Mutating a nanobody against a cupin domain

A glutamate on one strand of the target, a cupin type-2 domain-containing protein from a Dehalococcoidia bacterium, is ringed by hydrogen bonds from a nanobody's CDR2 loop. Every structure and binding outcome here is a prediction, with no experiment behind it.

Target sequence: MRIIRQPDVPKEEATNRAIFFGGRVFSQGFVDSNSSKFFNMAVVSFEKGARNKFHVHSSDQILYVTDGTGIVATEDQEHIVSSGTTIHVPAGEKHWHGATGNSEFAHITITSVGSTTEIL

Starting nanobody: EVQLVESGGGLVQPGGSLRLSCAASGFTFSKYFMSWVRQAPGKGLEWVSYISGFGAMINYADSVKGRFTISRDNSKNTLYLQMNSLRAEDTASYYCAREPRSGPDYDVWGQGTLVTVSS

Predicted structure:
């Protein structure tokens, strides 16, 4: 059994990754292939106005909003989401998400170990 | 063929207003973030504002916040920039730009429209 407190995990700046745009982005990893056969789990934090590009994952993705207000979008719709919201993104669904211009935004992300991301 | 065509530039006095338009064609307009980018004479490119495909996400450069308003009408495939309280430092060529769905740079540009703010 592993018990991990979020404040004990350093935020790693992810701003320069090709998928992110518009501001600073940070990641905190909790579960990966070193500790689980099945799950990747991290918290991703977006500064105001930061977002990712349209992309797909090879696995399903679960997002759970932990802080602030963000936008989750498909090619046809945009949704404002806030703390306590779960978003299920099926494998292969084209989407993007990020912080609004007026709020920070943070969420848990869960994917399968070995999940790949394709930026569109 | 993918095209962006700006209009609405001109000469205006300080404190005045202009509305820029950008007509888009050859692609599904609502699927793309759109930006306004400007270039003052002899200067580099300066990002002004962007808007998401359906307008839920809007952001501005600090230099124009509170004075400029970006909008879009997806039924008309048109991007707008309402510019109020214009200043001499707003003098520039204003470009409409499409953000690519992937990659770091704008992949389609208009030809630009010149805005001159002169007392």
């Amino acid at each position: 059994m592993r018990i991990i407190r979020q404040p004990d995990v350093p935020k790693e700046e992810a701003t320069n990754r090709a998928i992110f745009f518009g501001g600073r982005v940070f990641s905190q990893g909790f579960v990966d292939s070193n500790s689980s056969k099945f799950f990747n789990m991290a918290v991703v934090s977006f500064e105001k106005g930061a977002r990712n590009k349209f992309h797909v994952h090879s696995s399903d993705q679960i997002l759970y909003v932990t802080d602030g207000t963000g936008i989750v979008a498909t090619e046809d719709q945009e949704h404002i989401v806030s703390s306590g919201t779960t978003i299920h993104v099926p494998a292969g669904e084209k989407h993007w998400h990020g912080a609004t211009g007026n709020s920070e935004f943070a969420h848990i992300t869960i994917t399968s170990v070995g999940s790949t991301t394709e930026i569109l | 063929e993918v095209q962006l065509v700006e209009s609405g530039g001109g000469l205006v006095q300080p404190g005045g207003s202009l509305r820029l338009s950008c007509a888009a064609s050859g692609f599904t307009f609502s699927k793309y973030f759109m930006s306004w980018v400007r270039q003052a004479p002899g200067k580099g490119l300066e990002w002004v504002s962007y808007i998401s495909g359906f307008g839920a996400m809007i952001n501005y450069a600090d230099s124009v916040k509170g004075r400029f308003t970006i909008s879009r009408d997806n039924s008309k495939n048109t991007l707008y920039l309402q510019m109020n309280s214009l200043r001499a430092e707003d003098t520039a060529s204003y470009y409409c730009a499409r953000e690519p769905r992937s990659g770091p740079d704008y992949d389609v540009w208009g030809q630009g429209t010149l805005v001159t703010v002169s007392s």

That glutamate is target E78. Nearby, binder F33 and M57 rest against target R51 and W96, while binder CDR3 reaches target F21, K53 and L120. Numbering runs sequentially along each chain rather than by an antibody scheme. Mutations are always in the binder, and each mutant is made from the best design so far, called the parent.

1. Computationally, the mutant carrying M57V, P100R, S102T and G103S binds less favorably than the parent, which stays. It has no reliable pose. Valine may be too short to replace methionine against target G49, R51, I71 and W96, but the CDR3 mutations could equally be responsible.

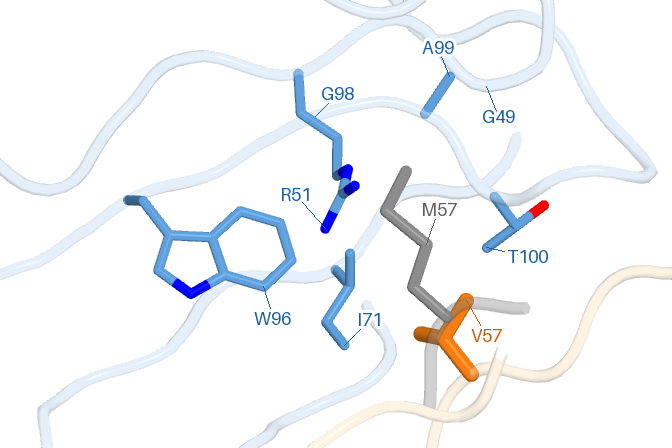
M57V near target G49, R51, I71 and W96, with the old side chain gray, the new one orange and target residues blue. Dashes in these pictures mark polar contacts in a single prediction; the text follows the consensus of the predictions, so the two can differ.

2. F33M, M57H and E99V produce looser predicted binding and are dropped. The pose is uncertain, but all three replaced residues touch target R51 in the parent, and valine cannot keep binder E99's salt bridge to it.

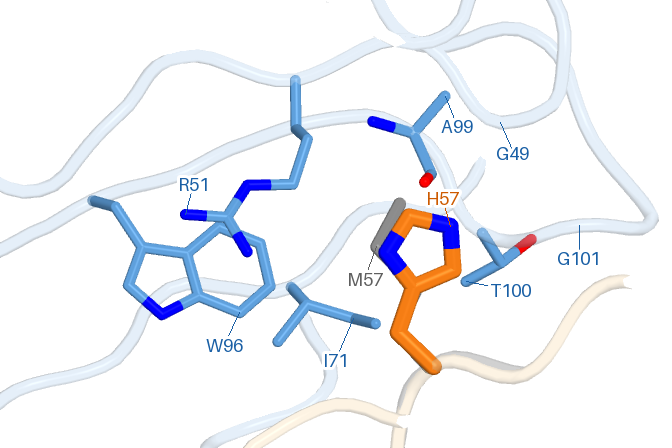
M57H near target G49, R51, I71 and W96.

3. A56L with P100S presumably makes a binder superior to the parent, and both are carried forward. Leucine keeps the backbone hydrogen bond to target E78 and trades alanine's contact with target I71 for H79 and I80. Serine preserves proline's backbone bond to target K53, and binder Y50 now leans on target R51. The larger hydrophobic side chain plausibly covers more of the strand, though its effect is not isolated.

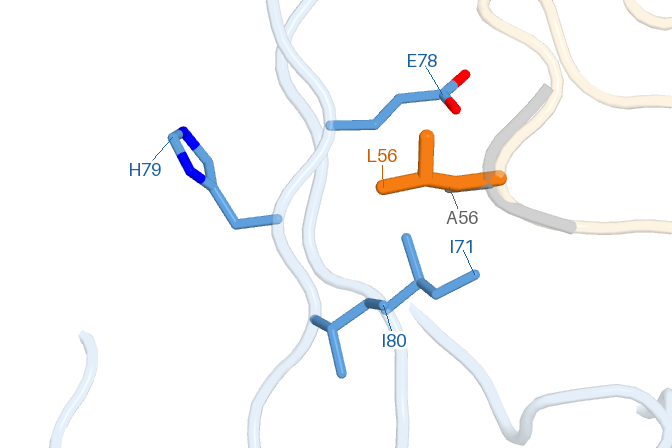
A56L beside target I71, E78, H79 and I80.

4. With K31H and M57Y, computed binding is far less favorable, so the parent stands. The mutations shorten the side chain lying against target E75 and put a rigid ring by target I71 and W96. Without a trustworthy pose, the cause is unclear.

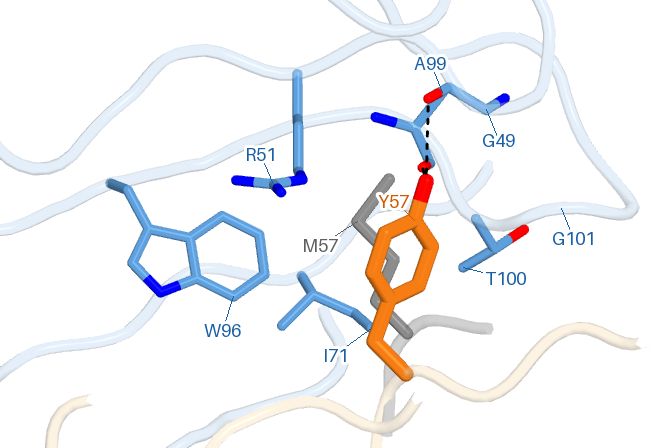
M57Y near target R51, I71 and W96.

5. F54L and M57Y give much looser predicted binding and are discarded. In the parent, binder F54 lies across target D76 and E78. This mutant also lacks a dependable pose, and sharing tyrosine with mutant 4 does not establish that tyrosine is the cause.

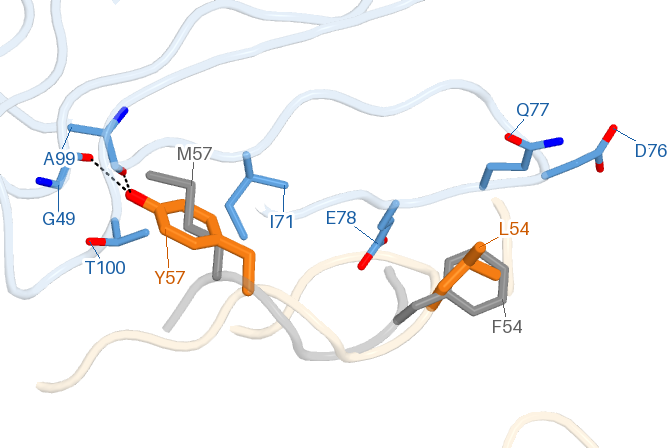
M57Y and F54L near target I71, D76, Q77 and E78.

6. M57Y with S102T presumably leaves the binder on par with the parent, which is retained. Tyrosine keeps methionine's contacts, adds target T100 and hydrogen-bonds to the backbone of target G49 and A99, so the ring can fit. Threonine settles against target L120, and binder K31 forms a salt bridge with target E75. These gains may be offset as binder Y50 leaves target R51 and binder L56 leaves target H79 and I80.

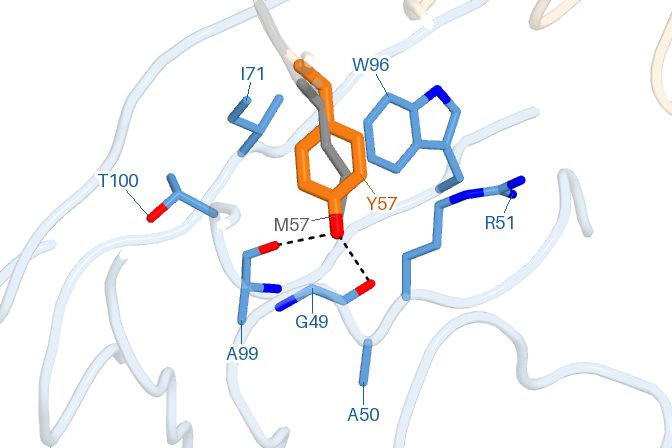
M57Y among target G49, R51, I71, A99 and T100.

7. The mutant carrying F33I, Y50K and Y106K computes as far less favorable and is set aside. No convincing pose emerges. It loses two rings that touch target R51, and a lysine at position 50 could repel that arginine. Binder Y106 only grazes target F21 in the parent.

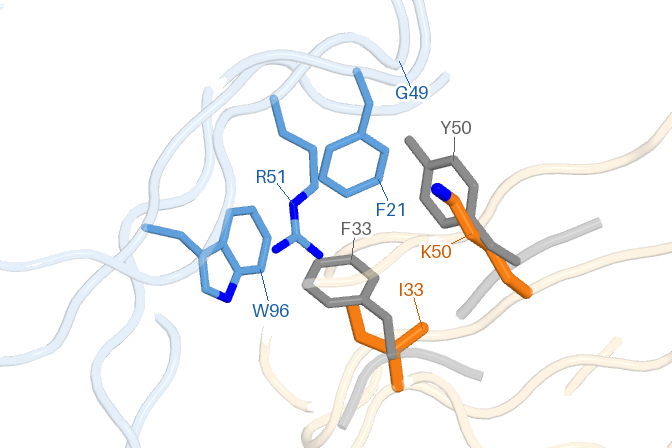
Y50K and F33I near target F21, G49, R51 and W96.

8. F33Y and S100D produce much looser predicted binding and are not kept. With the pose unresolved, explanations are tentative: a hydroxyl may crowd the contact with target R51 and W96, or aspartate may disturb the backbone bond to target K53.

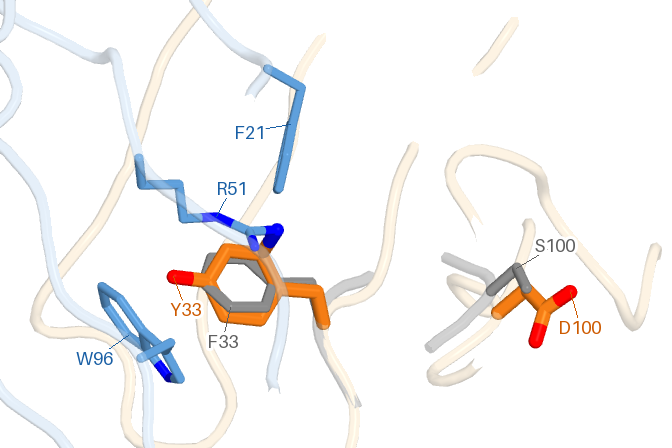
F33Y and S100D near target F21, R51 and W96.

9. S52K and E99Y presumably make the binder far inferior, and the parent remains. No firm pose is found. Lysine could pair with target E78 in principle, but may not fit where serine bonds to it against target W96. Tyrosine also forfeits the salt bridge to target R51.

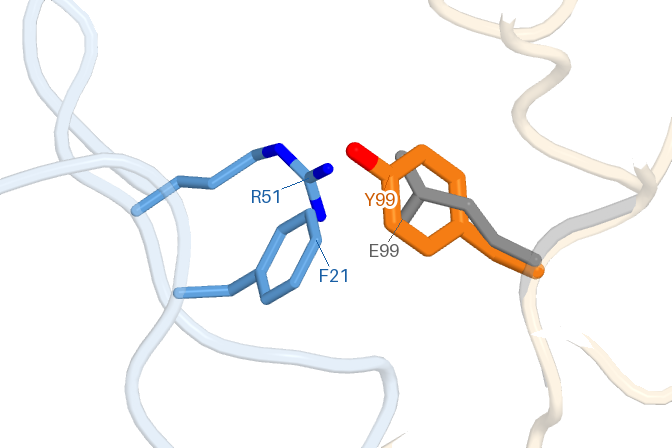
E99Y, laid onto the parent's pose, near target F21 and R51.

10. Computationally, the mutant carrying Y50D, F54L and M57Y binds more favorably and becomes the parent. Aspartate replaces tyrosine's packing and hydrogen bond with a salt bridge to target R51. Binder Y57 now supplies the bond to the target G49 backbone, L54 adds contact with target Q77, and L56 regains target I71. Only Y50D separates this design from mutant 5, so it earns the credit in this background, probably by complementing the arginine's charge and perhaps by making room for Y57.

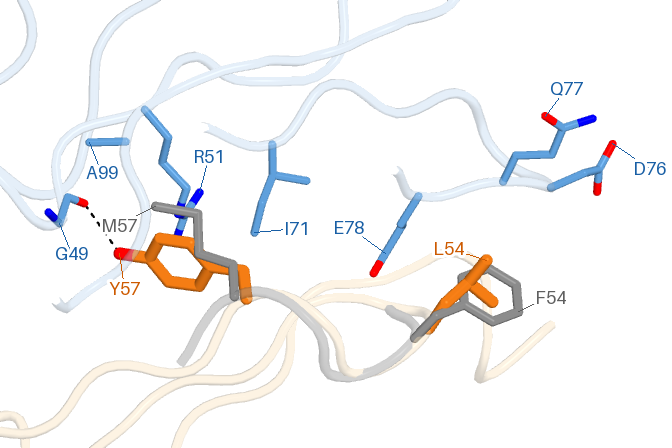
M57Y and F54L beside target G49, R51, I71, Q77 and E78.

11. G53F, L54F, S100D and Y106G yield much looser predicted binding and are rejected. Binder F53 reaches target F54 and E75, but binder position 54 loses target Q77, and neither D100 nor G106 holds a lasting contact. Binder K31 shifts its salt bridge from target E75 to D76, and binder D50 loses its bridge to target R51. The new packing apparently cannot repay these losses.

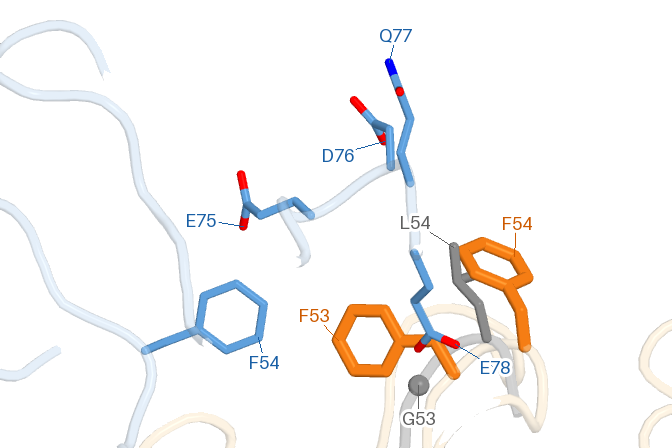
L54F and G53F beside target F54, E75, D76, Q77 and E78.

12. G53H, E99V and G103Q presumably leave the binder inferior, so the parent stays. Histidine packs against target F54 and W96 and hydrogen-bonds to target T74, E75 and E78, while glutamine keeps the backbone bond to target K53. However, valine gives up salt bridges to target R51 and K53, and those of binder D50 and K31 also vanish. Charge pairing may matter more here than added contact.

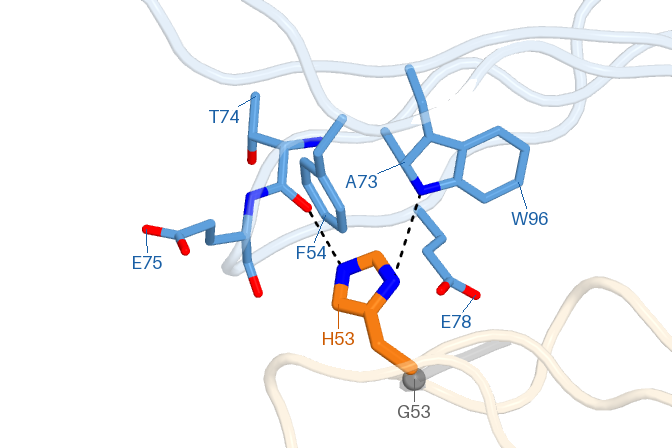
G53H among target F54, T74, E75, E78 and W96.

13. With K31H and G103S, computed binding is more favorable, and both join the parent. Histidine still touches target E75 but lacks lysine's salt bridge, and serine keeps glycine's backbone bond to target K53. The contacts do not explain the gain. K31H also appears in mutant 4, a reminder to judge mutations in context.

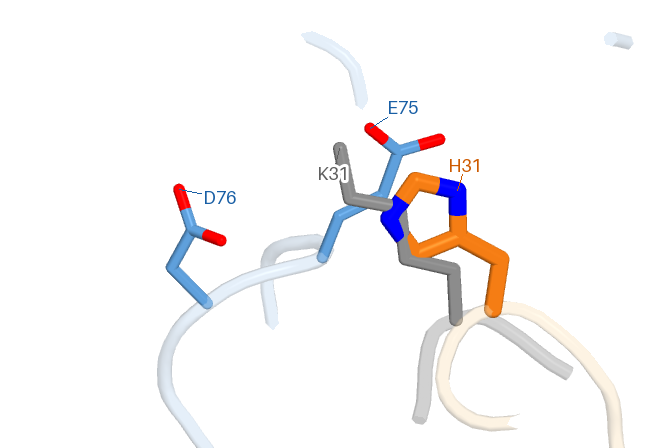
K31H beside target E75 and D76.

14. G53P, G55R, I58T and S102T produce tighter predicted binding, and all are carried forward. Proline rests on target F54, arginine keeps glycine's backbone bond to target E78, and binder T102 meets target L120. Binder position 58 still only brushes target G101. Unlike the aromatic rings tried at position 53, proline may add contact while stiffening CDR2, though no single mutation can be credited.

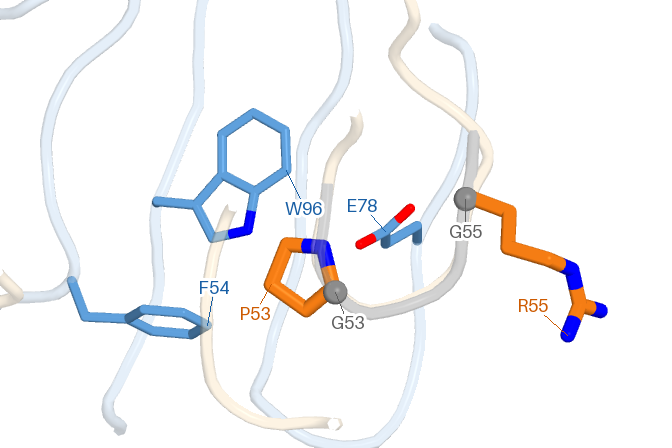
G53P and G55R beside target F54, E78 and W96.

15. S52M and S100D presumably make the binder far inferior and are dropped. The pose is unreliable. Methionine cannot reproduce serine's hydrogen bond to target E78 and may crowd target W96, while D100 again appears in a mutant that fares poorly.

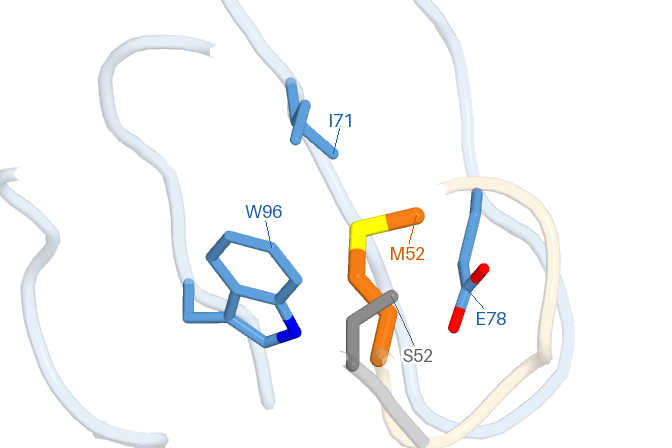
S52M near target I71, E78 and W96.

16. The mutant carrying D50Y, L56D and E99L computes as far less favorable, leaving the parent in place. It has no settled pose. Both acidic partners of target R51 are gone, and a new negative charge replaces the leucine lying against target I71, E78 and I80, where it is probably unwelcome.

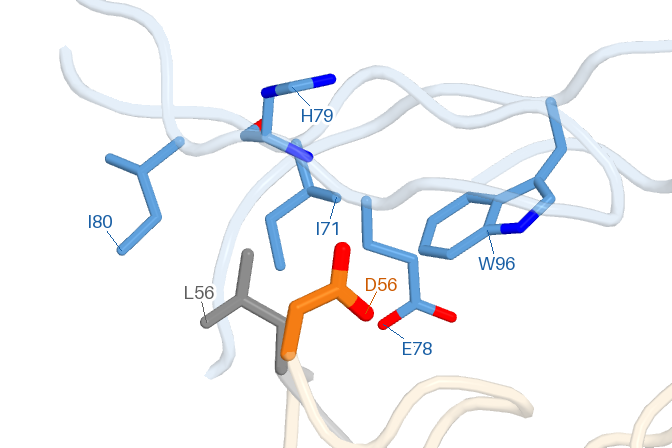
L56D, laid onto the parent's pose, near target I71, E78, H79 and I80.

17. Y57P, S100N and P104L give much looser predicted binding and are discarded. The pose is again uncertain. Proline lacks tyrosine's reach and its ability to donate a hydrogen bond to target G49, while the other mutations may reshape CDR3 near target K53 and F21.

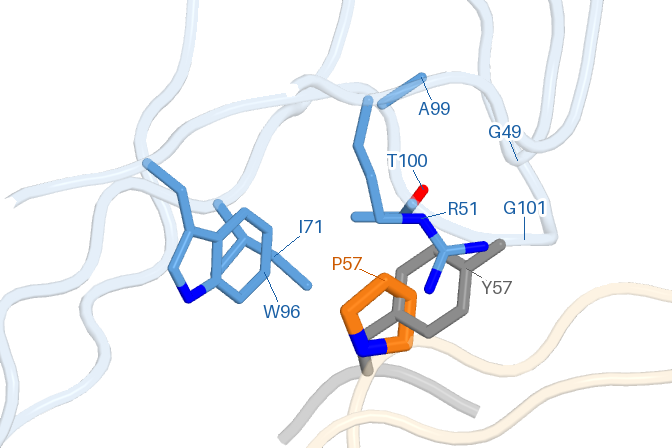
Y57P near target G49, R51, I71 and T100.

18. F33D, E99I, R101V and S103E presumably leave the binder far inferior, and none is kept. Binder D33 forms a salt bridge with target R51 but abandons target W96, and the bridges from binder positions 50 and 99 disappear. Valine still touches target L120 but loses arginine's packing on target F54 and bridge to target E75. Binder E103 keeps the backbone bond to target K53. One new charge pair seemingly cannot replace this network.

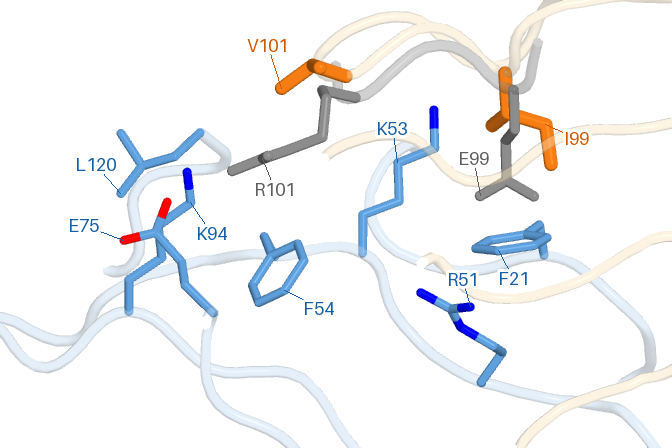
R101V and E99I near target F21, R51, K53, F54, E75 and L120.

19. With L54D, R101W, T102F and P104V, computed binding is far less favorable, and the parent stands. No credible pose results. Aspartate could be repelled by target D76 and E78, tryptophan cannot form the salt bridge to target E75, and two large rings may overcrowd the area by target L120.

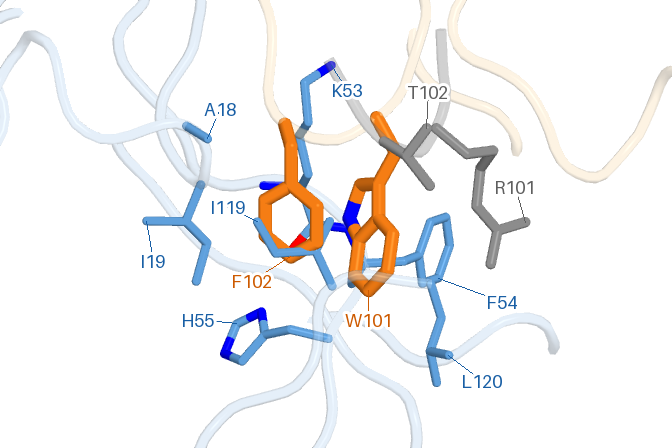
R101W and T102F, laid onto the parent's pose, near target K53, F54, I119 and L120.

The best design is mutant 14, which combines the mutations kept from mutants 3, 10, 13 and 14. It is predicted to bind far better than the starting nanobody, with a confidently modelled interface.

Final nanobody: EVQLVESGGGLVQPGGSLRLSCAASGFTFSHYFMSWVRQAPGKGLEWVSDISPLRLYTNYADSVKGRFTISRDNSKNTLYLQMNSLRAEDTASYYCARESRTSPDYDVWGQGTLVTVSS

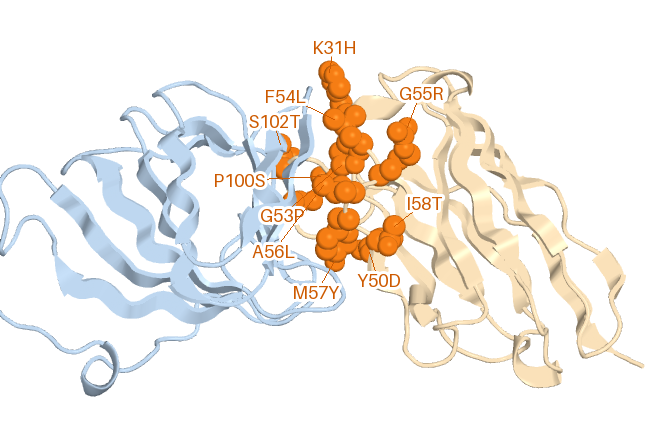
The whole final complex, with the target pale blue, the binder pale orange and side chains that differ from the start as orange spheres.

The predictions favor surrounding target R51 with acids at binder positions 50 and 99, phenylalanine at 33 and tyrosine at 57. Along target E78, they favor CDR2 backbone hydrogen bonds, a small hydrogen-bonding serine at 52, proline at 53 and leucines at 54 and 56. In CDR3, they favor serines at 100 and 103, whose backbones bond to target K53, arginine at 101 for target E75, threonine at 102 against target L120 and proline at 104 against target F21.

They disfavor mutants that replace binder F33, E99 or R101, enlarge position 52, put lysine at 50, or put aspartate at 54, 56 or 100. Because these mutations all come in combinations, each warning is an inference, and the best-isolated gain is aspartate at 50 facing target R51.